A nanobody against a bacterial DUF4429 domain

The nanobody covered a largely hydrophobic surface on a bacterial DUF4429 domain-containing protein, where helices and loops presented leucine, isoleucine and methionine beside strands and a few charged side chains. All structures and binding effects described here were computed, not measured.

Target: MKDIPVKILKGIGATLEVYKDRIVIKRNLIAKLLEGFRGDKSMPLAKITSVQFQKANPLMSGYLQFSVSGGNESTGGIIDASKDENSILFSSDQNASAEEINSLVKSRI

Starting nanobody: QVQLQESGGGLVQAGGSLRLSCAASGRTSGITHMAWFRQTPGKEREFVAAIKLSSGSTLYADSVKGRLTISRGNAKNTVSLQMNVLKPDDTAVYYCAALVTIGGRLQFYWGQGTQVTVSS

Structure prediction before any mutation:
């Protein structure tokens, strides 16, 4: 049986795929830009403890950021770019799609 | 806050050249990279080129490699995009972006965009 995502958000430099049991962030551009980031990140929904959602506007990207149990939230350190592995950026024309994903994931945690 | 101002867009014949410029102002000390993206109606913003301000290291989308060149300008936090051998497919709004890391979260700040139109 082929596993297919329930929702997809093709954000800025990365793609978020939501499956019924996990989320996957595929990061090609962001990894190349920031040196040391890895590509894909998979997070089981059962391990996600919260979702932070900020709408985009024309001048500033919005974001979805996922907190995981035993994982790192942002702490303000210099290596904090690695914590963006749990987040995705999007533009203002994608606010509705991002809001749907925020609601979906929040309903499952 | 970071403010970005693009300039240099316009109408050009296929095979022609344009040079786009972008200057960042405001709280610029946290900017690590500057980049160009482009967008046509109904599509997502497409990455074009980026430059790391500290080293000058560059990254290009495959579709523009060899024709478009990003470089740092003479003024601090200024970049340009030299666009050569332009094709109708290069027609788009070009957005300057600045990448800032805040509290472990990447943030893109965007300019208003500048239209580039390439006619055949």
């Amino acid at each position: 049986m082929k596993d297919i995502p329930v929702k997809i958000l093709k954000g800025i430099g990365a793609t978020l795929e939501v499956y019924k049991d996990r989320i996957v962030i595929k990061r090609n551009l962001i990894a190349k830009l920031l040196e040391g980031f890895r590509g894909d990140k998979s997070m089981p929904l059962a391990k996600i403890t919260s979702v932070q959602f900020q709408k985009a506007n024309p001048l500033m990207s919005g974001y979805l950021q996922f907190s995981v149990s035993g994982g790192n939230e942002s702490t303000g350190g210099i290596i904090d770019a690695s914590k963006d592995e749990n987040s995705i950026l999007f533009s203002s024309d994608q606010n509705a799609s991002a809001e749907e994903i925020n609601s979906l994931v929040k309903s499952r945690i | 806050q970071v403010q970005l101002q693009e300039s240099g867009g316009g109408l050009v014949q296929a095979g022609g050249s344009l040079r786009l410029s972008c200057a960042a102002s405001g709280r610029t000390s946290g900017i690590t990279h500057m980049a160009w993206f482009r967008q046509t109606p109904g599509k997502e913003r497409e990455f074009v080129a980026a430059i790391k301000l500290s080293s000058g290291s560059t990254l290009y989308a495959d579709s523009v490699k060899g024709r478009l060149t990003i470089s740092r300008g003479n003024a601090k936090n200024t970049v340009s995009l030299q666009m050569n051998v332009l094709k109708p497919d290069d027609t788009a709004v070009y957005y300057c972006a600045a990448l800032v890391t805040i509290g472990g979260r990447l943030q893109f700040y965007w300019g208003q965009g500048t239209q580039v139109t390439v006619s055949s």

Numbering runs sequentially along each chain, not by an antibody scheme. Each design was built on and compared with the best design so far, and only improvements were kept.

The first change was R105→K in CDR3, where the arginine hydrogen-bonded to target Q52 and Q65 and lay against Y63. This design was expected to be a weaker binder. It had no reliable pose, suggesting that positive charge alone could not replace arginine here.

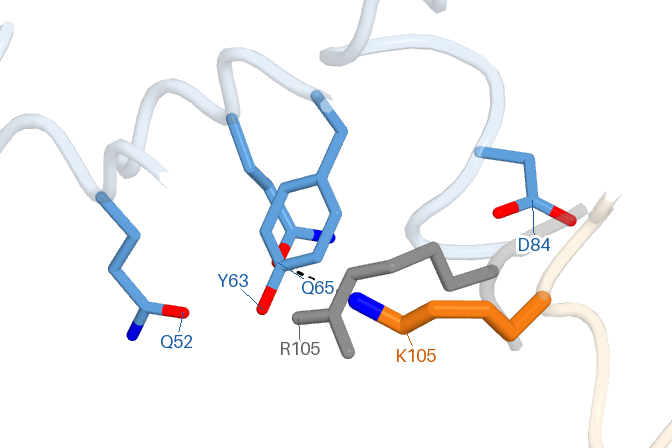
R105→K near target Q52, Y63 and Q65, with the old side chain gray, the new one orange and target residues blue. Here and below, any dashes link polar atoms that lie close in one sampled model; the discussion ignores those that don't recur across predictions.

Y109→M replaced a CDR3 tyrosine resting on target M60. The prediction was for a stronger binder, and M109 was kept. Methionine still met M60, perhaps fitting it more flexibly, but neighboring residues lost contacts, so the gain had no clear explanation.

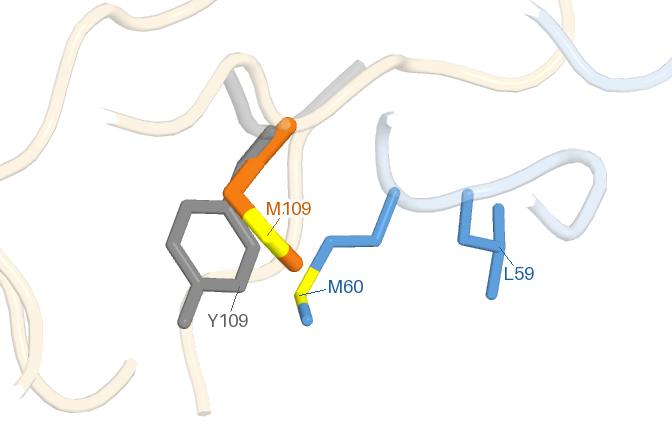
Y109→M beside target L59 and M60.

F108→N changed a CDR3 ring that sat against target I12, I30 and L89 while its backbone hydrogen-bonded to S61. A much weaker binder was expected. No convincing pose emerged, probably because a small amide suited this greasy patch poorly.

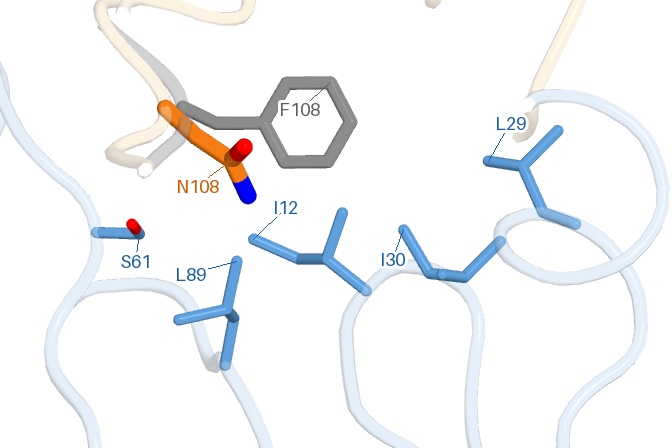
F108→N on the earlier pose, near target I12, I30 and L89.

R105→L removed the arginine, which now touched target Y63, bonded to Q65 and lay near the like charge of K83. Predicted binding weakened sharply. The complex could not be placed reliably; in this version of the loop, arginine's hydrogen bond may have outweighed any repulsion.

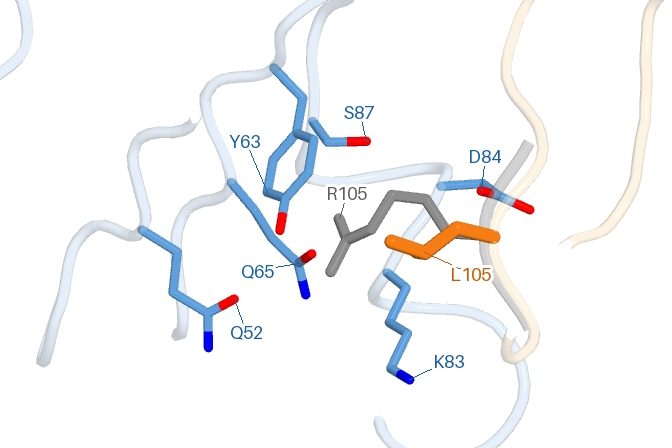
R105→L on the earlier pose, near target Y63, Q65 and K83.

F108→L put an aliphatic side chain in place of the ring contacting target I12, I30 and L89. This was expected to be a far weaker binder. With no dependable pose, hydrophobicity alone seemed insufficient, and the ring's size and shape probably mattered.

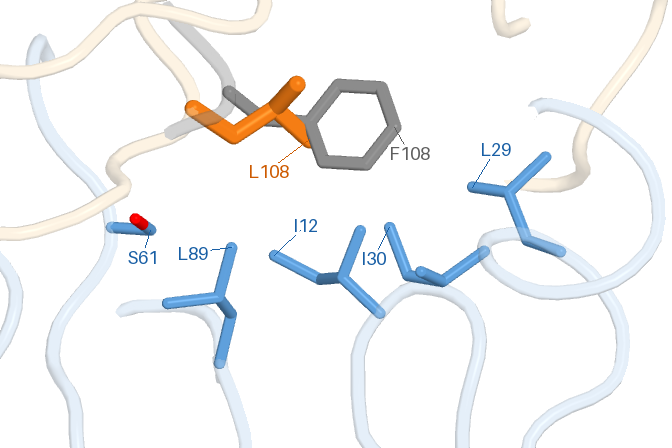
F108→L near target I12, I30 and L89.

G104→F added a ring at a CDR3 glycine that only grazed target K83 and D84. The expectation was a much weaker binder. Its pose was uncertain, and the loop may have needed glycine's small size or backbone freedom.

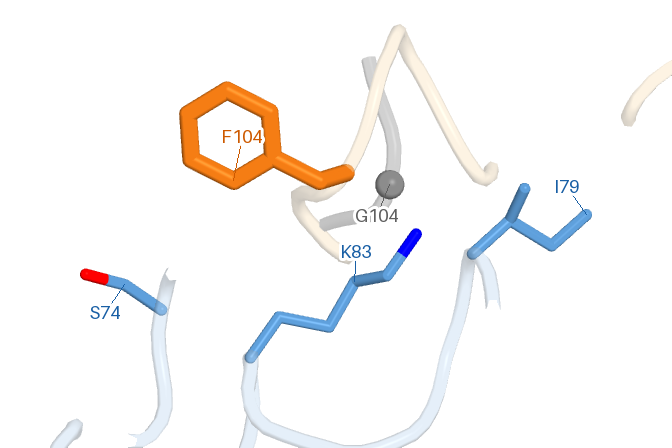
G104→F near target S74, I79 and K83.

In CDR1, H33→V replaced a histidine that leaned on target L33 and hydrogen-bonded to its backbone. The design was expected to bind more weakly. Valine scarcely reached target L33 and L34, and nothing nearby appeared to make up for the lost contact.

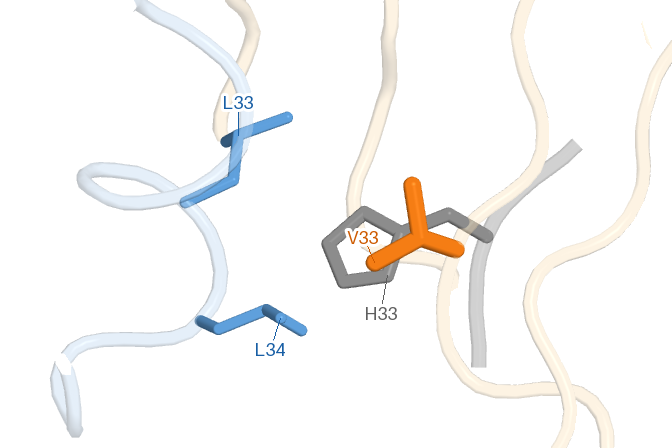
H33→V beside target L33 and L34.

L106→F and F108→Q came together in CDR3. The leucine touched target L34 and D84, and the phenylalanine covered I12, I30 and L89. A far weaker binder was predicted, without a trustworthy pose. Losing F108 could have sufficed, leaving the effect of F106 unknown.

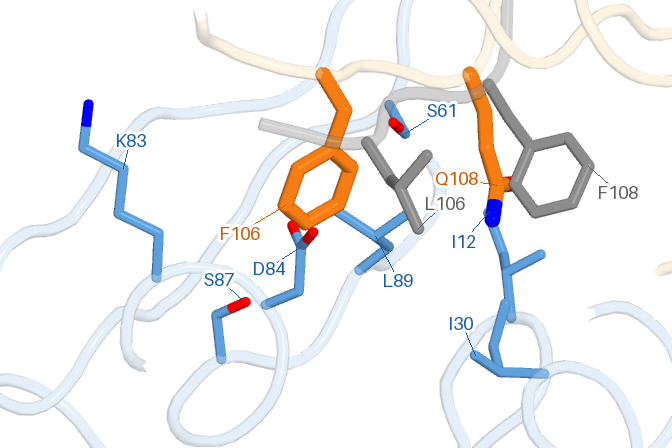
L106→F and F108→Q on the earlier pose, near target I12, I30, D84 and L89.

G104→I and R105→W replaced the glycine skirting target K83 and D84 and the arginine contacting Y63 and Q65. Expected binding fell steeply. No pose was well defined; the adjacent bulky residues may have crowded the loop, though neither could be singled out.

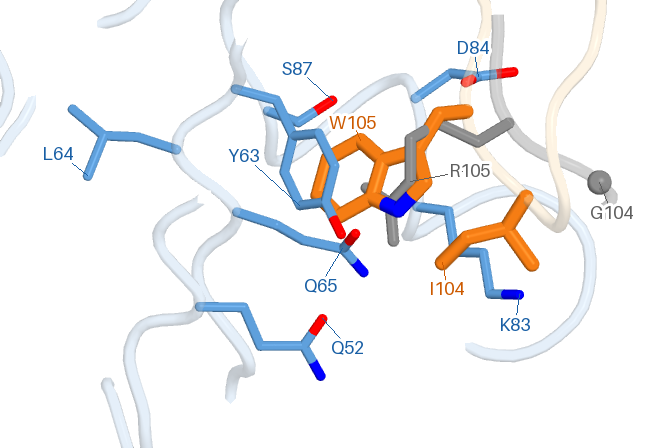
G104→I and R105→W on the earlier pose, near target Y63, Q65 and K83.

L106→N swapped out a leucine that lay against target L34 and D84 and bonded to D84 through its backbone. The result was expected to be a stronger binder and was carried forward. Asparagine kept that bond and added another to D84, so an amide probably suited the acidic neighbor better. Binder A50 and L99 also gained contacts with target L33 and I30, respectively.

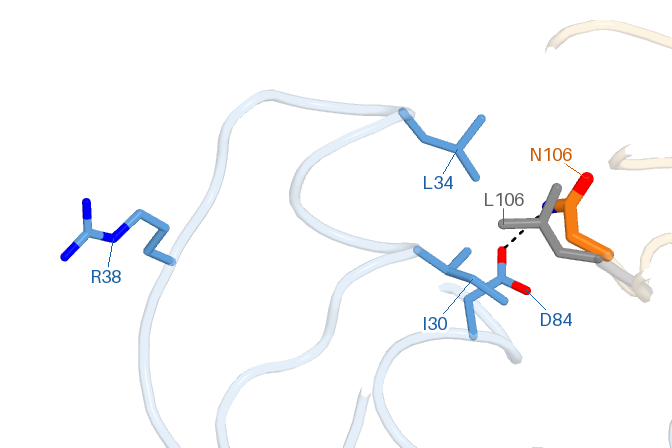
L106→N near target I30, L34 and D84.

R105→L was then paired with Q107→V. Here the arginine hydrogen-bonded to target Q52, Y63 and Q65, while the glutamine rested on M60 and Y63. A stronger binder was expected, and both changes stayed. L105 lay against target Y63, K83 and D84, and V107 against M60 and L89. Since R105→L had done badly before, N106, V107 or both probably let nonpolar packing substitute for arginine's bonds.

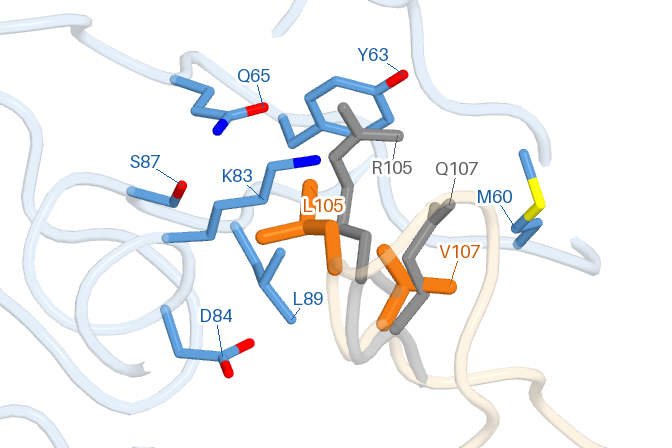
R105→L and Q107→V near target M60, Y63, K83, D84 and L89.

A50→V in CDR2 accompanied I102→Y in CDR3. The alanine touched target L33, and the isoleucine just brushed M60. Expected to be a stronger binder, this became the best design so far. V50 stayed on target L33, Y102 spanned M60 and Y63, and framework Q39 gained a hydrogen bond to target D93, although binder H33 lost its hold on L33. Fuller packing was a plausible cause, but credit could not be divided.

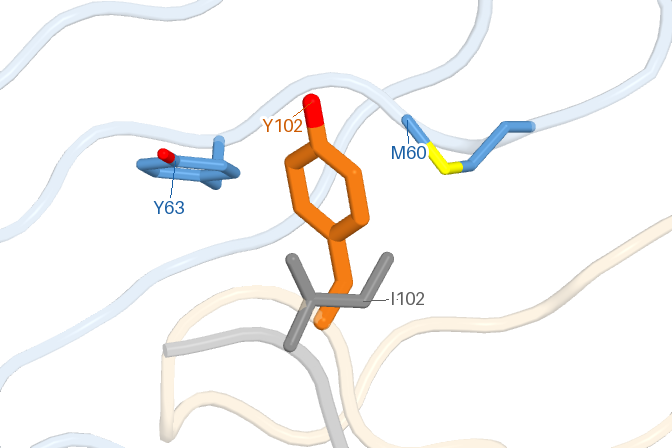
I102→Y beside target M60 and Y63.

L105→G stripped away the side chain contacting target Y63, K83, D84 and S87. This gave what was expected to be a much weaker binder. Glycine hardly reached target I79 and K83, and binder R45, L99 and V107 lost contacts too, suggesting that the leucine had helped seat the whole loop.

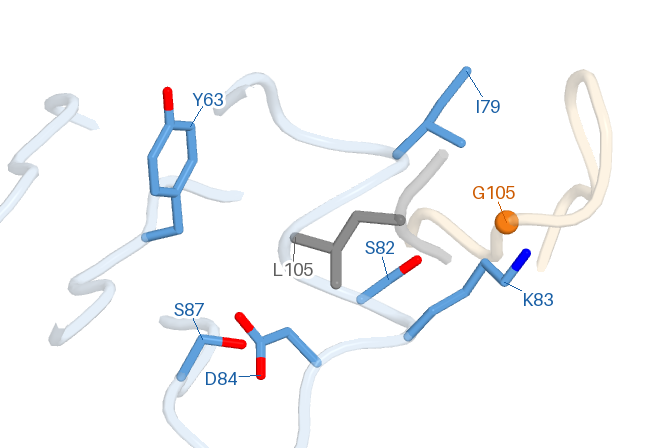
L105→G near target Y63, K83, D84 and S87.

L59→K changed the binder's CDR2 leucine, which lay on target K32, while F108→Y altered the ring on target I12 and I30. Predicted binding was far weaker, and the pose was unresolved. Either repulsion between lysines or a hydroxyl in the hydrophobic patch could have been responsible.

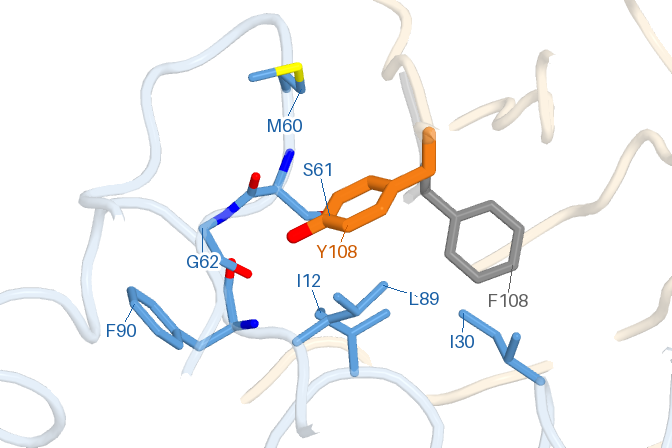
F108→Y on the earlier pose, near target I12, I30 and L89.

H33→Q and L59→E replaced the binder's histidine, by now only skimming target L33 and L34, and its leucine on target K32. A much weaker binder was expected. Q33 nevertheless hydrogen-bonded to the backbone of target L33, and E59 formed a salt bridge with K32. Binder E44, R45 and L99 lost contacts, so the new bonds may have cost packing elsewhere.

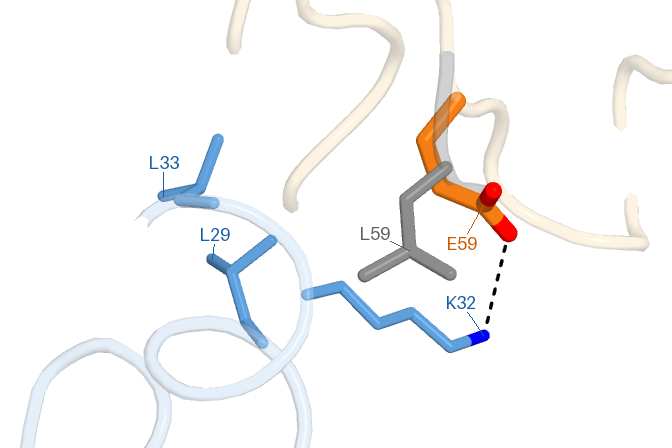
Binder L59→E near target L29, K32 and L33.

Y102→E and F108→Y altered the rings lying on target M60 and Y63 and on I12 and I30, respectively. This was expected to be a far weaker binder. No credible pose was found; a charge beside target M60, the added hydroxyl, or both may have been unwelcome.

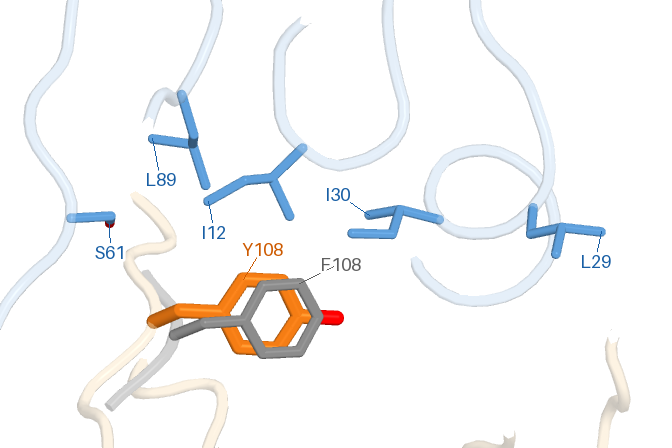
F108→Y near target I12, I30 and L89.

G104→D and L105→Y replaced the glycine at the edge of target K83 and the leucine on Y63, K83, D84 and S87. Predicted binding dropped heavily. D104 made a salt bridge with target K83, but Y105 shifted to Y63 and Q65, and binder Y102 lost Y63. The charge pair apparently could not repay the disturbed packing.

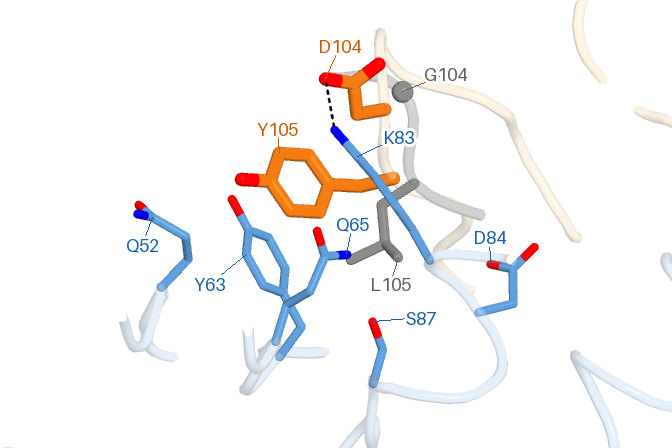
G104→D and L105→Y near target Y63, Q65 and K83.

L105→Y with F108→Y replaced the leucine on target Y63, K83, D84 and S87 and the phenylalanine on I12 and I30. The design was expected to be a much weaker binder and had no reliable pose. Both tyrosines may have fitted poorly, but neither was ever tried alone.

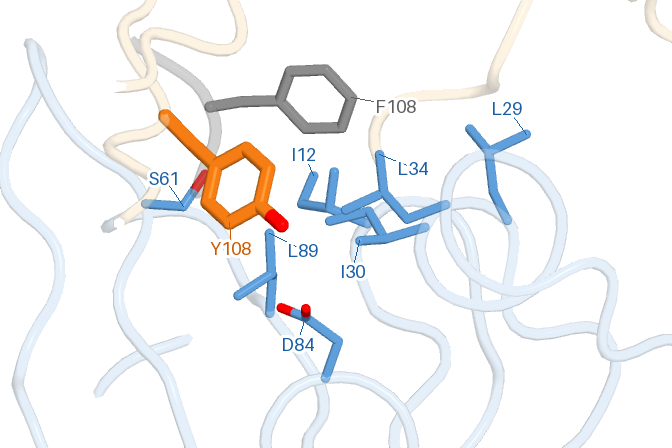
F108→Y on the earlier pose, near target I12, I30 and L89.

The best design overall carried A50→V, I102→Y, R105→L, L106→N, Q107→V and Y109→M. It was expected to be a far stronger binder than the start, with a confidently modelled interface.

Final nanobody: QVQLQESGGGLVQAGGSLRLSCAASGRTSGITHMAWFRQTPGKEREFVAVIKLSSGSTLYADSVKGRLTISRGNAKNTVSLQMNVLKPDDTAVYYCAALVTYGGLNVFMWGQGTQVTVSS

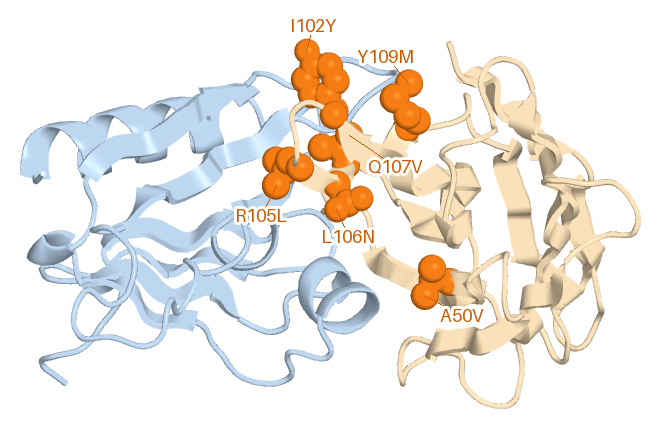
The final complex, with the target pale blue, the binder pale orange and the changed side chains as orange spheres.

For this target, the predictions favored a hydrophobic CDR3 backed by framework contacts. Binder F108 covered target I12 and I30, W110 lay on target I12, L59 and M60, and their backbones bonded to target S61 and L59, respectively. Around them, the preferred residues were methionine at 109 on target M60, an amide at 106 for D84, and, with N106 and V107 present, leucine at 105 against Y63 and K83. Tyrosine at 102 and valine at 50 were favored as a pair. The predictions argued against replacing F108, enlarging G104, emptying position 105, or adding salt bridges at the expense of packing.